Side-chain swaps in a nanobody modelled against a DUF3805 domain-containing protein

The target was a DUF3805 domain-containing protein from an Acidobacteriota bacterium.

Target sequence: MPVLTDPMGWFTVEVPDGWNRHTEDCVTTLRSPRGIGLLYLSAARHSRGRQDSFGGADFLSRFLRSLGLEVEESEIALTPGLGCRIYTYARRTESAHWTFWSVTDDETALLMSYACSLAELGRESEEVEGIVRSARLYHSAPLH

Starting nanobody, numbered sequentially along the chain: EVQLVESGGGLVQAGGSLRLSCVASGIRVSSSVLAWYRQPPGNERDWVATIWGLFTFYADSVKGRFTVSRDNAKNTLYLQMNSLEPEDTATYYCWDFFSDIWGQGTLVTVSS

Predicted complex (target, then binder):
């Protein structure tokens, strides 16, 4: 399984063979050769000295509200990752189905979204979920 | 430390345009989740627009009139405001999601 490494070294994910990947402005897009949906990945590292955690359903719900979405924390699912926690929220709009994830630790947040047309919902969900579950977060040099 | 500094506010007639700037330090605007909020006089802070990667999101009240953008080389966030209405009168703030840091704000007054 090919490994995609974030340009900053903050995360890795495993991407199925044949998936297209493009990184611009420190954000990465992934799309299968079938061209069904778009998986979007970005990461940030919070400033030193912050007391807040990037973990918890609260973090993902605050992110979603910053996008203009009304979200209750009870709508956010938690699943285990590879030494991390994965929070998930899904929403249907008029034209698309969206799934959002956060994978966070004390210093790093990996935010992901997947969108596809409503007619194509579920067609590649196992592969997308596999990419998300493969996420690993790394603590790189302290100069960031 | 993260610092955000807004500028570009002022007095403008209804129907006019104005561009706000938010210069960032301590973060990179290219990899951040950045938003504009506004606080009308005597009211709570309301969300206006957010930029995240290649995506932009807008409150219904400003959709089609306002455009959020950034210049990565200048590490600056912009809000282009067109077709301004008196209801757009507010102090406008930029905000970084990851650091939870706000700028000090810039006042926009739209006269009828």
């Amino acid at each position: 399984m090919p490994v995609l490494t974030d340009p900053m070294g903050w995360f890795t994910v495993e991407v199925p063979d044949g998936w297209n990947r493009h990184t611009e402005d420190c954000v990465t897009t992934l799309r299968s050769p079938r061209g069904i949906g778009l998986l979007y990945l970005s990461a940030a590292r919070h400033s030193r000295g912050r007391q807040d955690s990037f973990g918890g359903a609260d973090f993902l719900s605050r992110f979603l509200r910053s996008l203009g979405l009304e979200v209750e924390e009870s709508e956010i699912a938690l699943t285990p990752g590879l030494g991390c926690r994965i929070y998930t929220y899904a929403r249907r709009t008029e034209s698309a189905h969206w799934t959002f994830w956060s994978v966070t630790d004390d210093e790093t947040a990996l935010l992901m979204s997947y969108a596809c047309s409503l007619a194509e919902l579920g067609r590649e969900s196992e592969e997308v979920e596999g990419i998300v579950r493969s996420a690993r977060l790394y603590h790189s040099a302290p100069l960031h | 430390e993260v610092q955000l500094v807004e500028s570009g506010g002022g007095l403008v007639q209804a129907g006019g345009s104005l561009r706000l700037s938010c210069v960032a330090s301590g973060i990179r605007v290219s990899s951040s989740v950045l938003a504009w909020y506004r606080q009308p006089p005597g009211n709570e802070r309301d969300w206006v627009a957010t930029i995240w990667g290649l995506f932009t999101f807008y409150a219904d009240s400003v959709k089609g009139r306002f455009t959020v953008s950034r210049d990565n080389a200048k590490n600056t966030l912009y809000l282009q405001m067109n077709s301004l209405e008196p209801e757009d009168t507010a102090t406008y703030y930029c905000w970084d999601f990851f650091s939870d840091i706000w700028g000090q704000g810039t006042l926009v007054t739209v006269s009828s």

All structures and binding outcomes were computed predictions, not measurements.

The first design combined S31G in CDR1 with W52Y and F57Y in CDR2. Ser31 had grazed the target's Asp25, Cys26 and Ala43, and Phe57 had rested on its Leu67. Trp52 had packed against target Tyr40, Phe63, Leu111 and Ser113 and hydrogen-bonded to Ser42. Under these swaps, predicted affinity fell sharply. Gly31 made only light contact and Tyr57 stayed on Leu67. Tyr52 lost Ser113 and traded the Ser42 bond for one to the Leu111 backbone, suggesting that the larger indole suited this site better, although no swap was isolated.

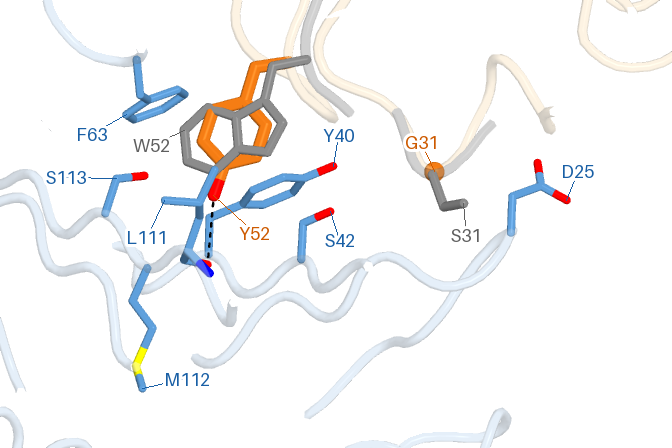
W52Y and S31G near target Asp25, Tyr40, Ser42, Phe63 and Leu111, with old side chains gray, new ones orange and target residues blue. Here and below, any dashes link polar atoms that lie close in one sampled model; only those that persist from model to model count as bonds in the text.

Design 2 paired R28F in CDR1 with F97W in CDR3. Arg28 had brushed the target's Met8 and Cys26, while Phe97 had lain against its helical residues Phe59, Arg62 and Phe63. This sequence was predicted to bind far more loosely. It had no reliable docked position, so new contacts could not be read. Tryptophan may have been too bulky beside the helix, but R28F could also have contributed.

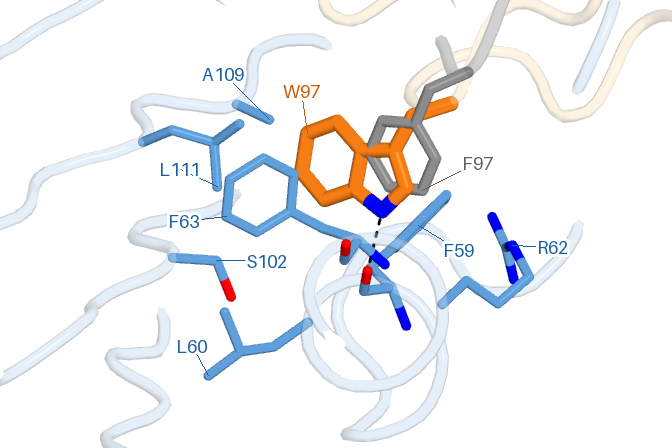
F97W with target Phe59, Arg62, Phe63 and Leu111.

Design 3 carried F55K in CDR2 and W95D in CDR3. Phe55 had packed on the target's strand residues Tyr40 and Trp98, and Trp95 on its Ser66. The predicted effect was to weaken binding. Lys55 still reached both aromatic rings, but Asp95 made no lasting contact. Losing the broad tryptophan surface, or placing charges at these packing sites, probably accounted for the decline.

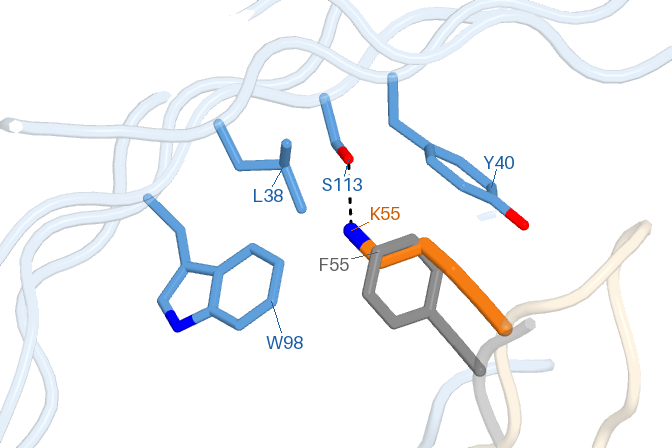
F55K with target Leu38, Tyr40, Trp98 and Ser113.

Design 4 joined G53M in CDR2 to F97Y. Gly53 had lightly touched target Val27 and Tyr40, and Phe97 had covered target Phe59, Arg62 and Phe63. Modelled affinity went down steeply, and the complex could not be placed with confidence. Both swaps added bulk, so crowding was plausible, as was a cost for burying the tyrosine hydroxyl.

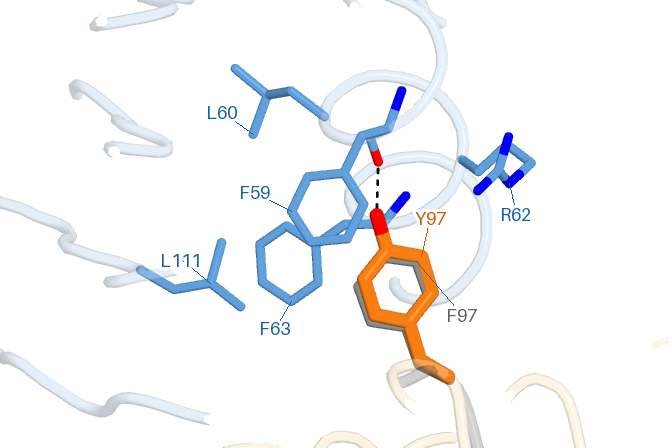
F97Y with target Phe59, Leu60, Arg62, Phe63 and Leu111.

Design 5 introduced G53P and L54F in CDR2 and F98Y in CDR3. Gly53 and Leu54 had only skimmed the target near Tyr40. Phe98 had sat among target Ala44, Phe54, Phe59 and Leu111, with its backbone bonded to Arg50. The sequence was computed to bind much less tightly, and no dependable binding mode emerged. The nonpolar site around Phe98 may have disfavored a hydroxyl, or proline may have distorted CDR2.

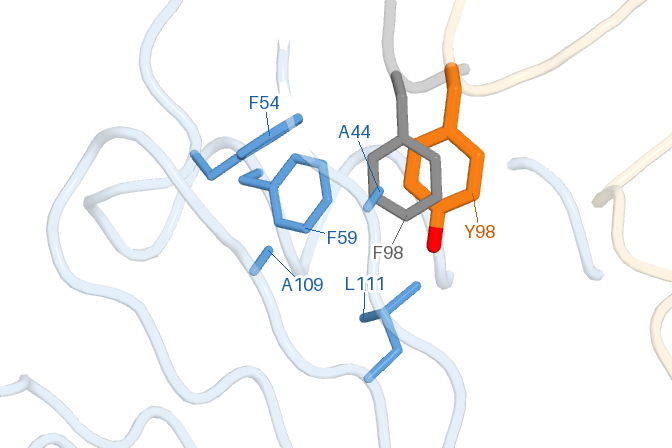
F98Y with target Ala44, Phe54, Phe59 and Leu111.

Design 6 contained S31N, T50R and D100T, one in each CDR. Thr50 had packed on the target's Ser66 and hydrogen-bonded to its backbone. Ser31 had lain loosely by target Asp25, Cys26 and Ala43, and Asp100 by Arg50. Together the swaps greatly weakened predicted binding and left the docking uncertain. A long, charged arginine may not have fitted where threonine met the helix, though the cause remained unresolved.

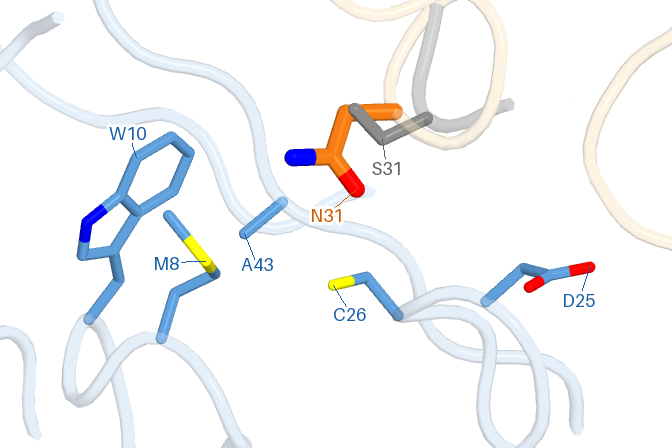
S31N with target Asp25, Cys26 and Ala43.

Design 7 combined F55L and F57I with S99D in CDR3. Phe55 had contacted target Tyr40 and Trp98, Phe57 had contacted Leu67, and Ser99 had just reached Arg50. Under these swaps, expected affinity dropped substantially. Leu55 kept only Tyr40, Ile57 kept Leu67, and Asp99 formed hydrogen bonds to target Ser47. Elsewhere, binder Trp52 lost its bond to Ser42 and binder Phe98 left the target's Phe54. The new polar contacts apparently did not offset these shifts.

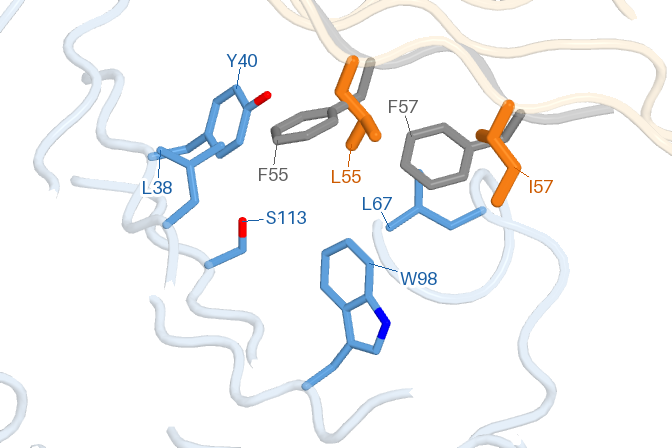
F55L and F57I with target Tyr40, Leu67 and Trp98.

Design 8 paired L34N in CDR1 with F55L. Leu34 had made no stable target contact, whereas Phe55 had spanned target Tyr40 and Trp98. This sequence was predicted to bind more tightly and became the parent. Asn34 also stayed off the target, Leu55 packed on Tyr40 alone, and binder Leu54 settled against that same ring. The contacts did not clearly explain the gain. Leucine was evidently acceptable at 55, which pointed to F57I or S99D as the likelier liability in design 7.

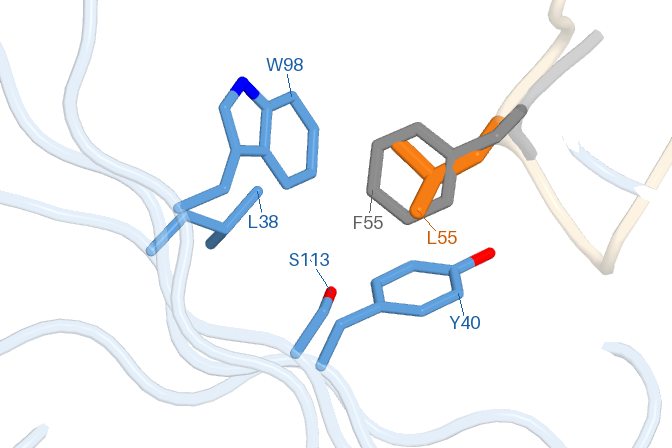
F55L with target Leu38, Tyr40, Trp98 and Ser113.

Design 9 added S30H, S31G and F97L to that parent. Ser30 had packed on target Asp25, Ser31 had grazed Asp25 and Cys26, and Phe97 had rested on Phe59, Arg62 and Phe63. The modelled effect was to strengthen binding, and all three swaps were carried forward. His30 extended to Cys26, the Gly31 backbone hydrogen-bonded to the Asp25 backbone and to Ser42, and Leu97 retained the helix contacts. Glycine may have let CDR1 approach more closely while leucine supplied compact nonpolar packing. Glycine had not made those bonds in design 1, so any benefit seemed to depend on its neighbors.

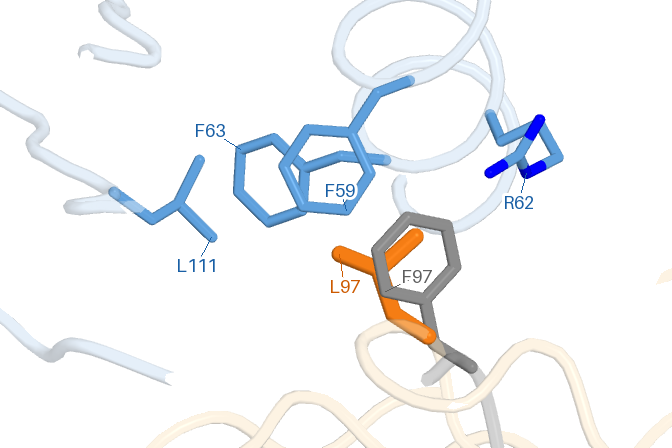
F97L with target Phe59, Arg62, Phe63 and Leu111.

Design 10 tested V33I in CDR1 with F57E and S99Q. Val33 had packed on target Phe63 and Phe57 on Leu67, while Ser99 had no persistent partner. Predicted affinity went down markedly, even though Ile33 gained target Leu111 and Gln99 touched His46 and bonded to the Arg45 backbone. Glu57 remained against Leu67, where a carboxylate was probably a poor match for the nonpolar surface. The larger residue at 33 may also have crowded the interface.

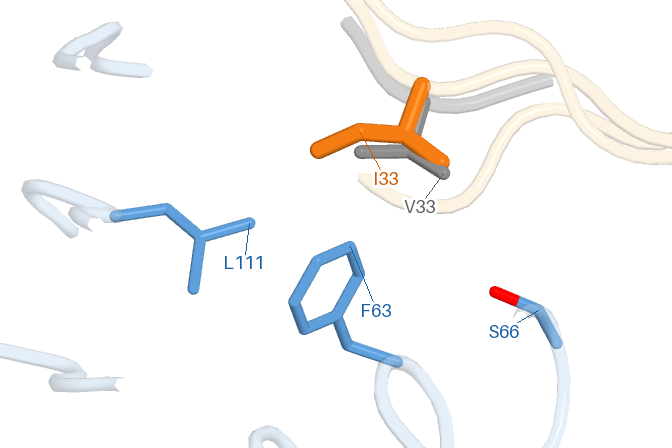
V33I with target Phe63, Ser66 and Leu111.

Design 11 carried G53S and L97D. Gly53 had brushed target Val27, and Leu97 had packed on Phe59, Arg62 and Phe63. The sequence was expected to bind far more loosely than the parent. Ser53 contacted Val27 and Tyr40. Asp97 formed a salt bridge and a backbone hydrogen bond with Arg62 but left both phenylalanines. The ion pair was probably a poor exchange for hydrophobic packing, although position 53 may also have needed glycine.

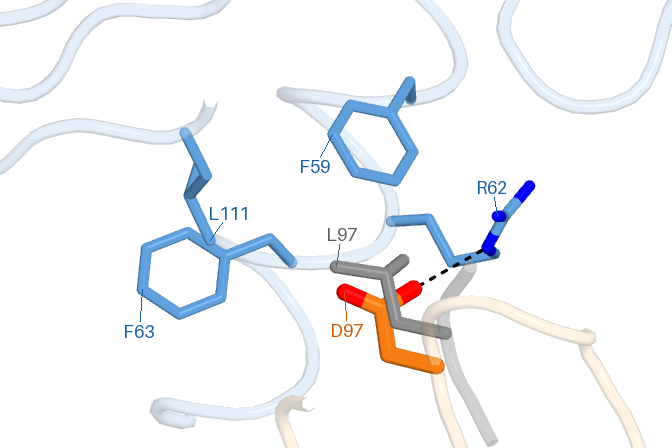
L97D with target Phe59, Arg62, Phe63 and Leu111.

Design 12 made two CDR1 swaps, I27S and V33L. Ile27 had marginally touched target Ser47, and Val33 had lain on Phe63. Their computed effect was to weaken binding considerably. Ser27 had no regular contact and Leu33 stayed on Phe63. Binder His30 gained target Met8 and Trp10, but binder Trp52 lost its hydrogen bond to Ser42. Leucine may have nudged Trp52 at their shared partner Phe63, or losing Ile27 may have loosened the loop.

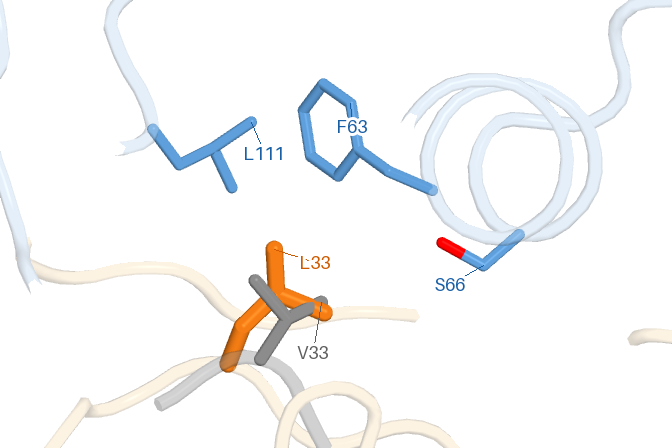
V33L with target Phe63, Ser66 and Leu111.

Design 13 combined V33P with L54G. Val33 had packed on target Phe63, and in this parent Leu54 only skimmed Tyr40. Under these swaps, predicted affinity went up, and the design became the parent. Pro33 contacted both Phe63 and Leu111, while Gly54 remained lightly against Tyr40. Binder Trp52 gained target Leu41, and binder Phe98 gained Ser42. Ile33 had also reached Leu111, so that contact alone was an unlikely explanation. A compact proline, a more flexible CDR2 turn, or both may have seated the aromatic side chains better.

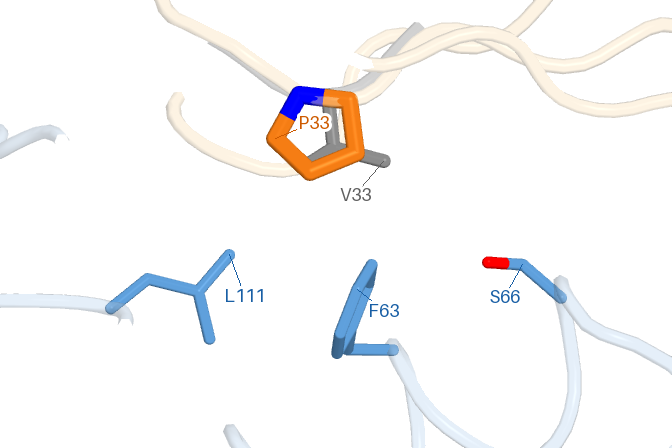
V33P with target Phe63, Ser66 and Leu111.

Design 14 introduced T50V and F57L in CDR2. Thr50 had bonded to the target's Ser66 backbone and touched Leu67, and Phe57 now bridged target Leu67 and Trp98. This sequence was modelled as binding more loosely. Both new residues kept Leu67, but Val50 lacked the hydrogen bond and Leu57 did not reach Trp98. Valine closely resembles threonine in shape, so the missing hydroxyl was a likely cost, alongside the missing ring at 57.

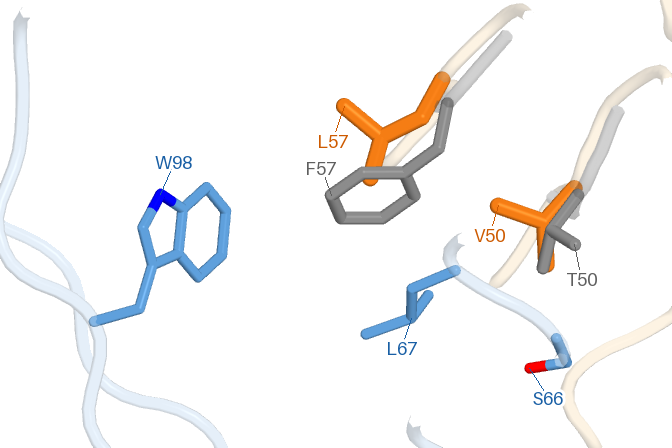
T50V and F57L with target Ser66, Leu67 and Trp98.

Design 15 paired G54R with D100S. Gly54 had grazed target Tyr40, and Asp100 in this parent formed a salt bridge with target Arg62. The swaps left predicted binding about as it was, and the parent was retained. Arg54 formed a salt bridge with target Glu24, Ser100 hydrogen-bonded to Arg62, and binder Trp52 lost Leu41. The gains and losses may have cancelled, or these polar contacts may have mattered little.

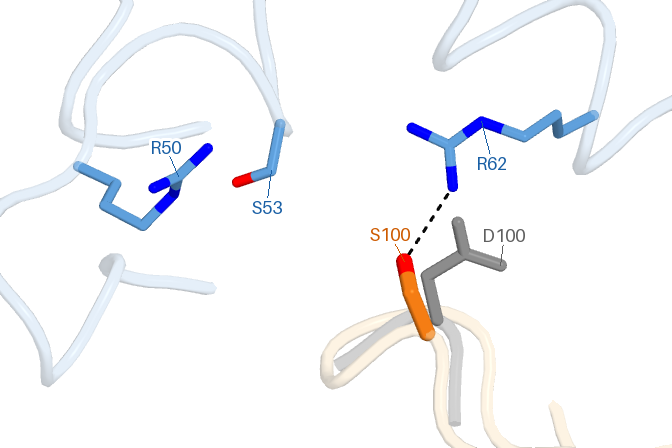
D100S with target Arg50, Ser53 and Arg62.

Design 16 carried P33I and L97M. Pro33 had packed on target Phe63 and Leu111, and Leu97 on Phe59, Arg62 and Phe63. Computed affinity fell a long way. Ile33 kept the same partners, Met97 exchanged Arg62 for Leu111, and binder Asn72 and Phe98 lost packing on target Asp25 and Ser42, respectively. With both new residues against Leu111, crowding was a possible cause, consistent with the earlier enlargements at 33.

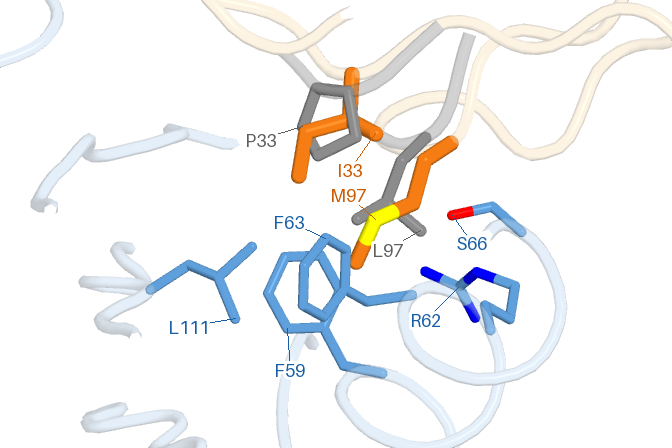
L97M and P33I with target Phe59, Arg62, Phe63 and Leu111.

Design 13 was the best overall, carrying S30H, S31G, V33P, L34N, L54G, F55L and F97L. It had a confidently modelled interface and was predicted to bind far better than the starting nanobody.

Final sequence: EVQLVESGGGLVQAGGSLRLSCVASGIRVHGSPNAWYRQPPGNERDWVATIWGGLTFYADSVKGRFTVSRDNAKNTLYLQMNSLEPEDTATYYCWDLFSDIWGQGTLVTVSS

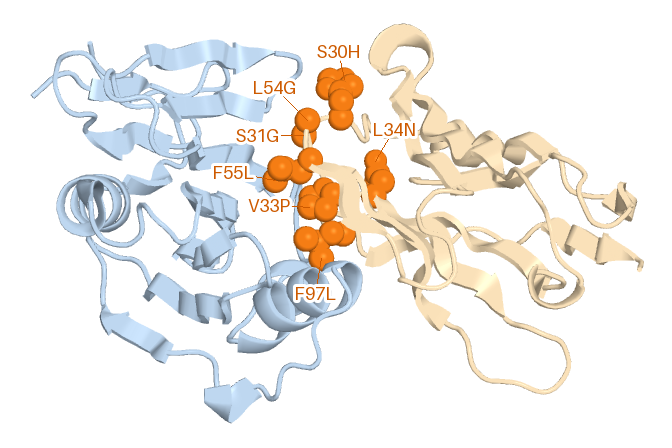
The final complex, with the target pale blue, the binder pale orange and side chains that differ from the start as orange spheres.

Because swaps were always made in groups, the preferences at single positions were inferences. The predictions favored hydrophobic coverage of the target's Phe59, Phe63 and Leu111 by binder Trp52, Phe98, Leu97 and a compact Pro33, with Trp52 also hydrogen-bonding to target Ser42. Around the target's Ser66 and Leu67, they favored the hydroxyl of binder Thr50 and the rings of Trp95 and Phe57, together with framework Trp47, which was never varied. Binder Leu55 sufficed against target Tyr40 and Trp98, while His30, Gly31 and framework Asn72 supplied polar contacts to target Asp25 and Ser42.

The predictions disfavored designs with isoleucine or leucine at binder position 33, any tested replacement of Gly53 or Phe57, tyrosine at 52 or 98, or tryptophan, tyrosine, methionine or aspartate at 97. Positions 54 and 100 appeared more tolerant. New salt bridges and hydrogen bonds from positions 54, 97 and 99 never accompanied a predicted gain, so the models favored a close nonpolar fit that preserved the hydrogen bonds to target Ser42 and the Ser66 backbone.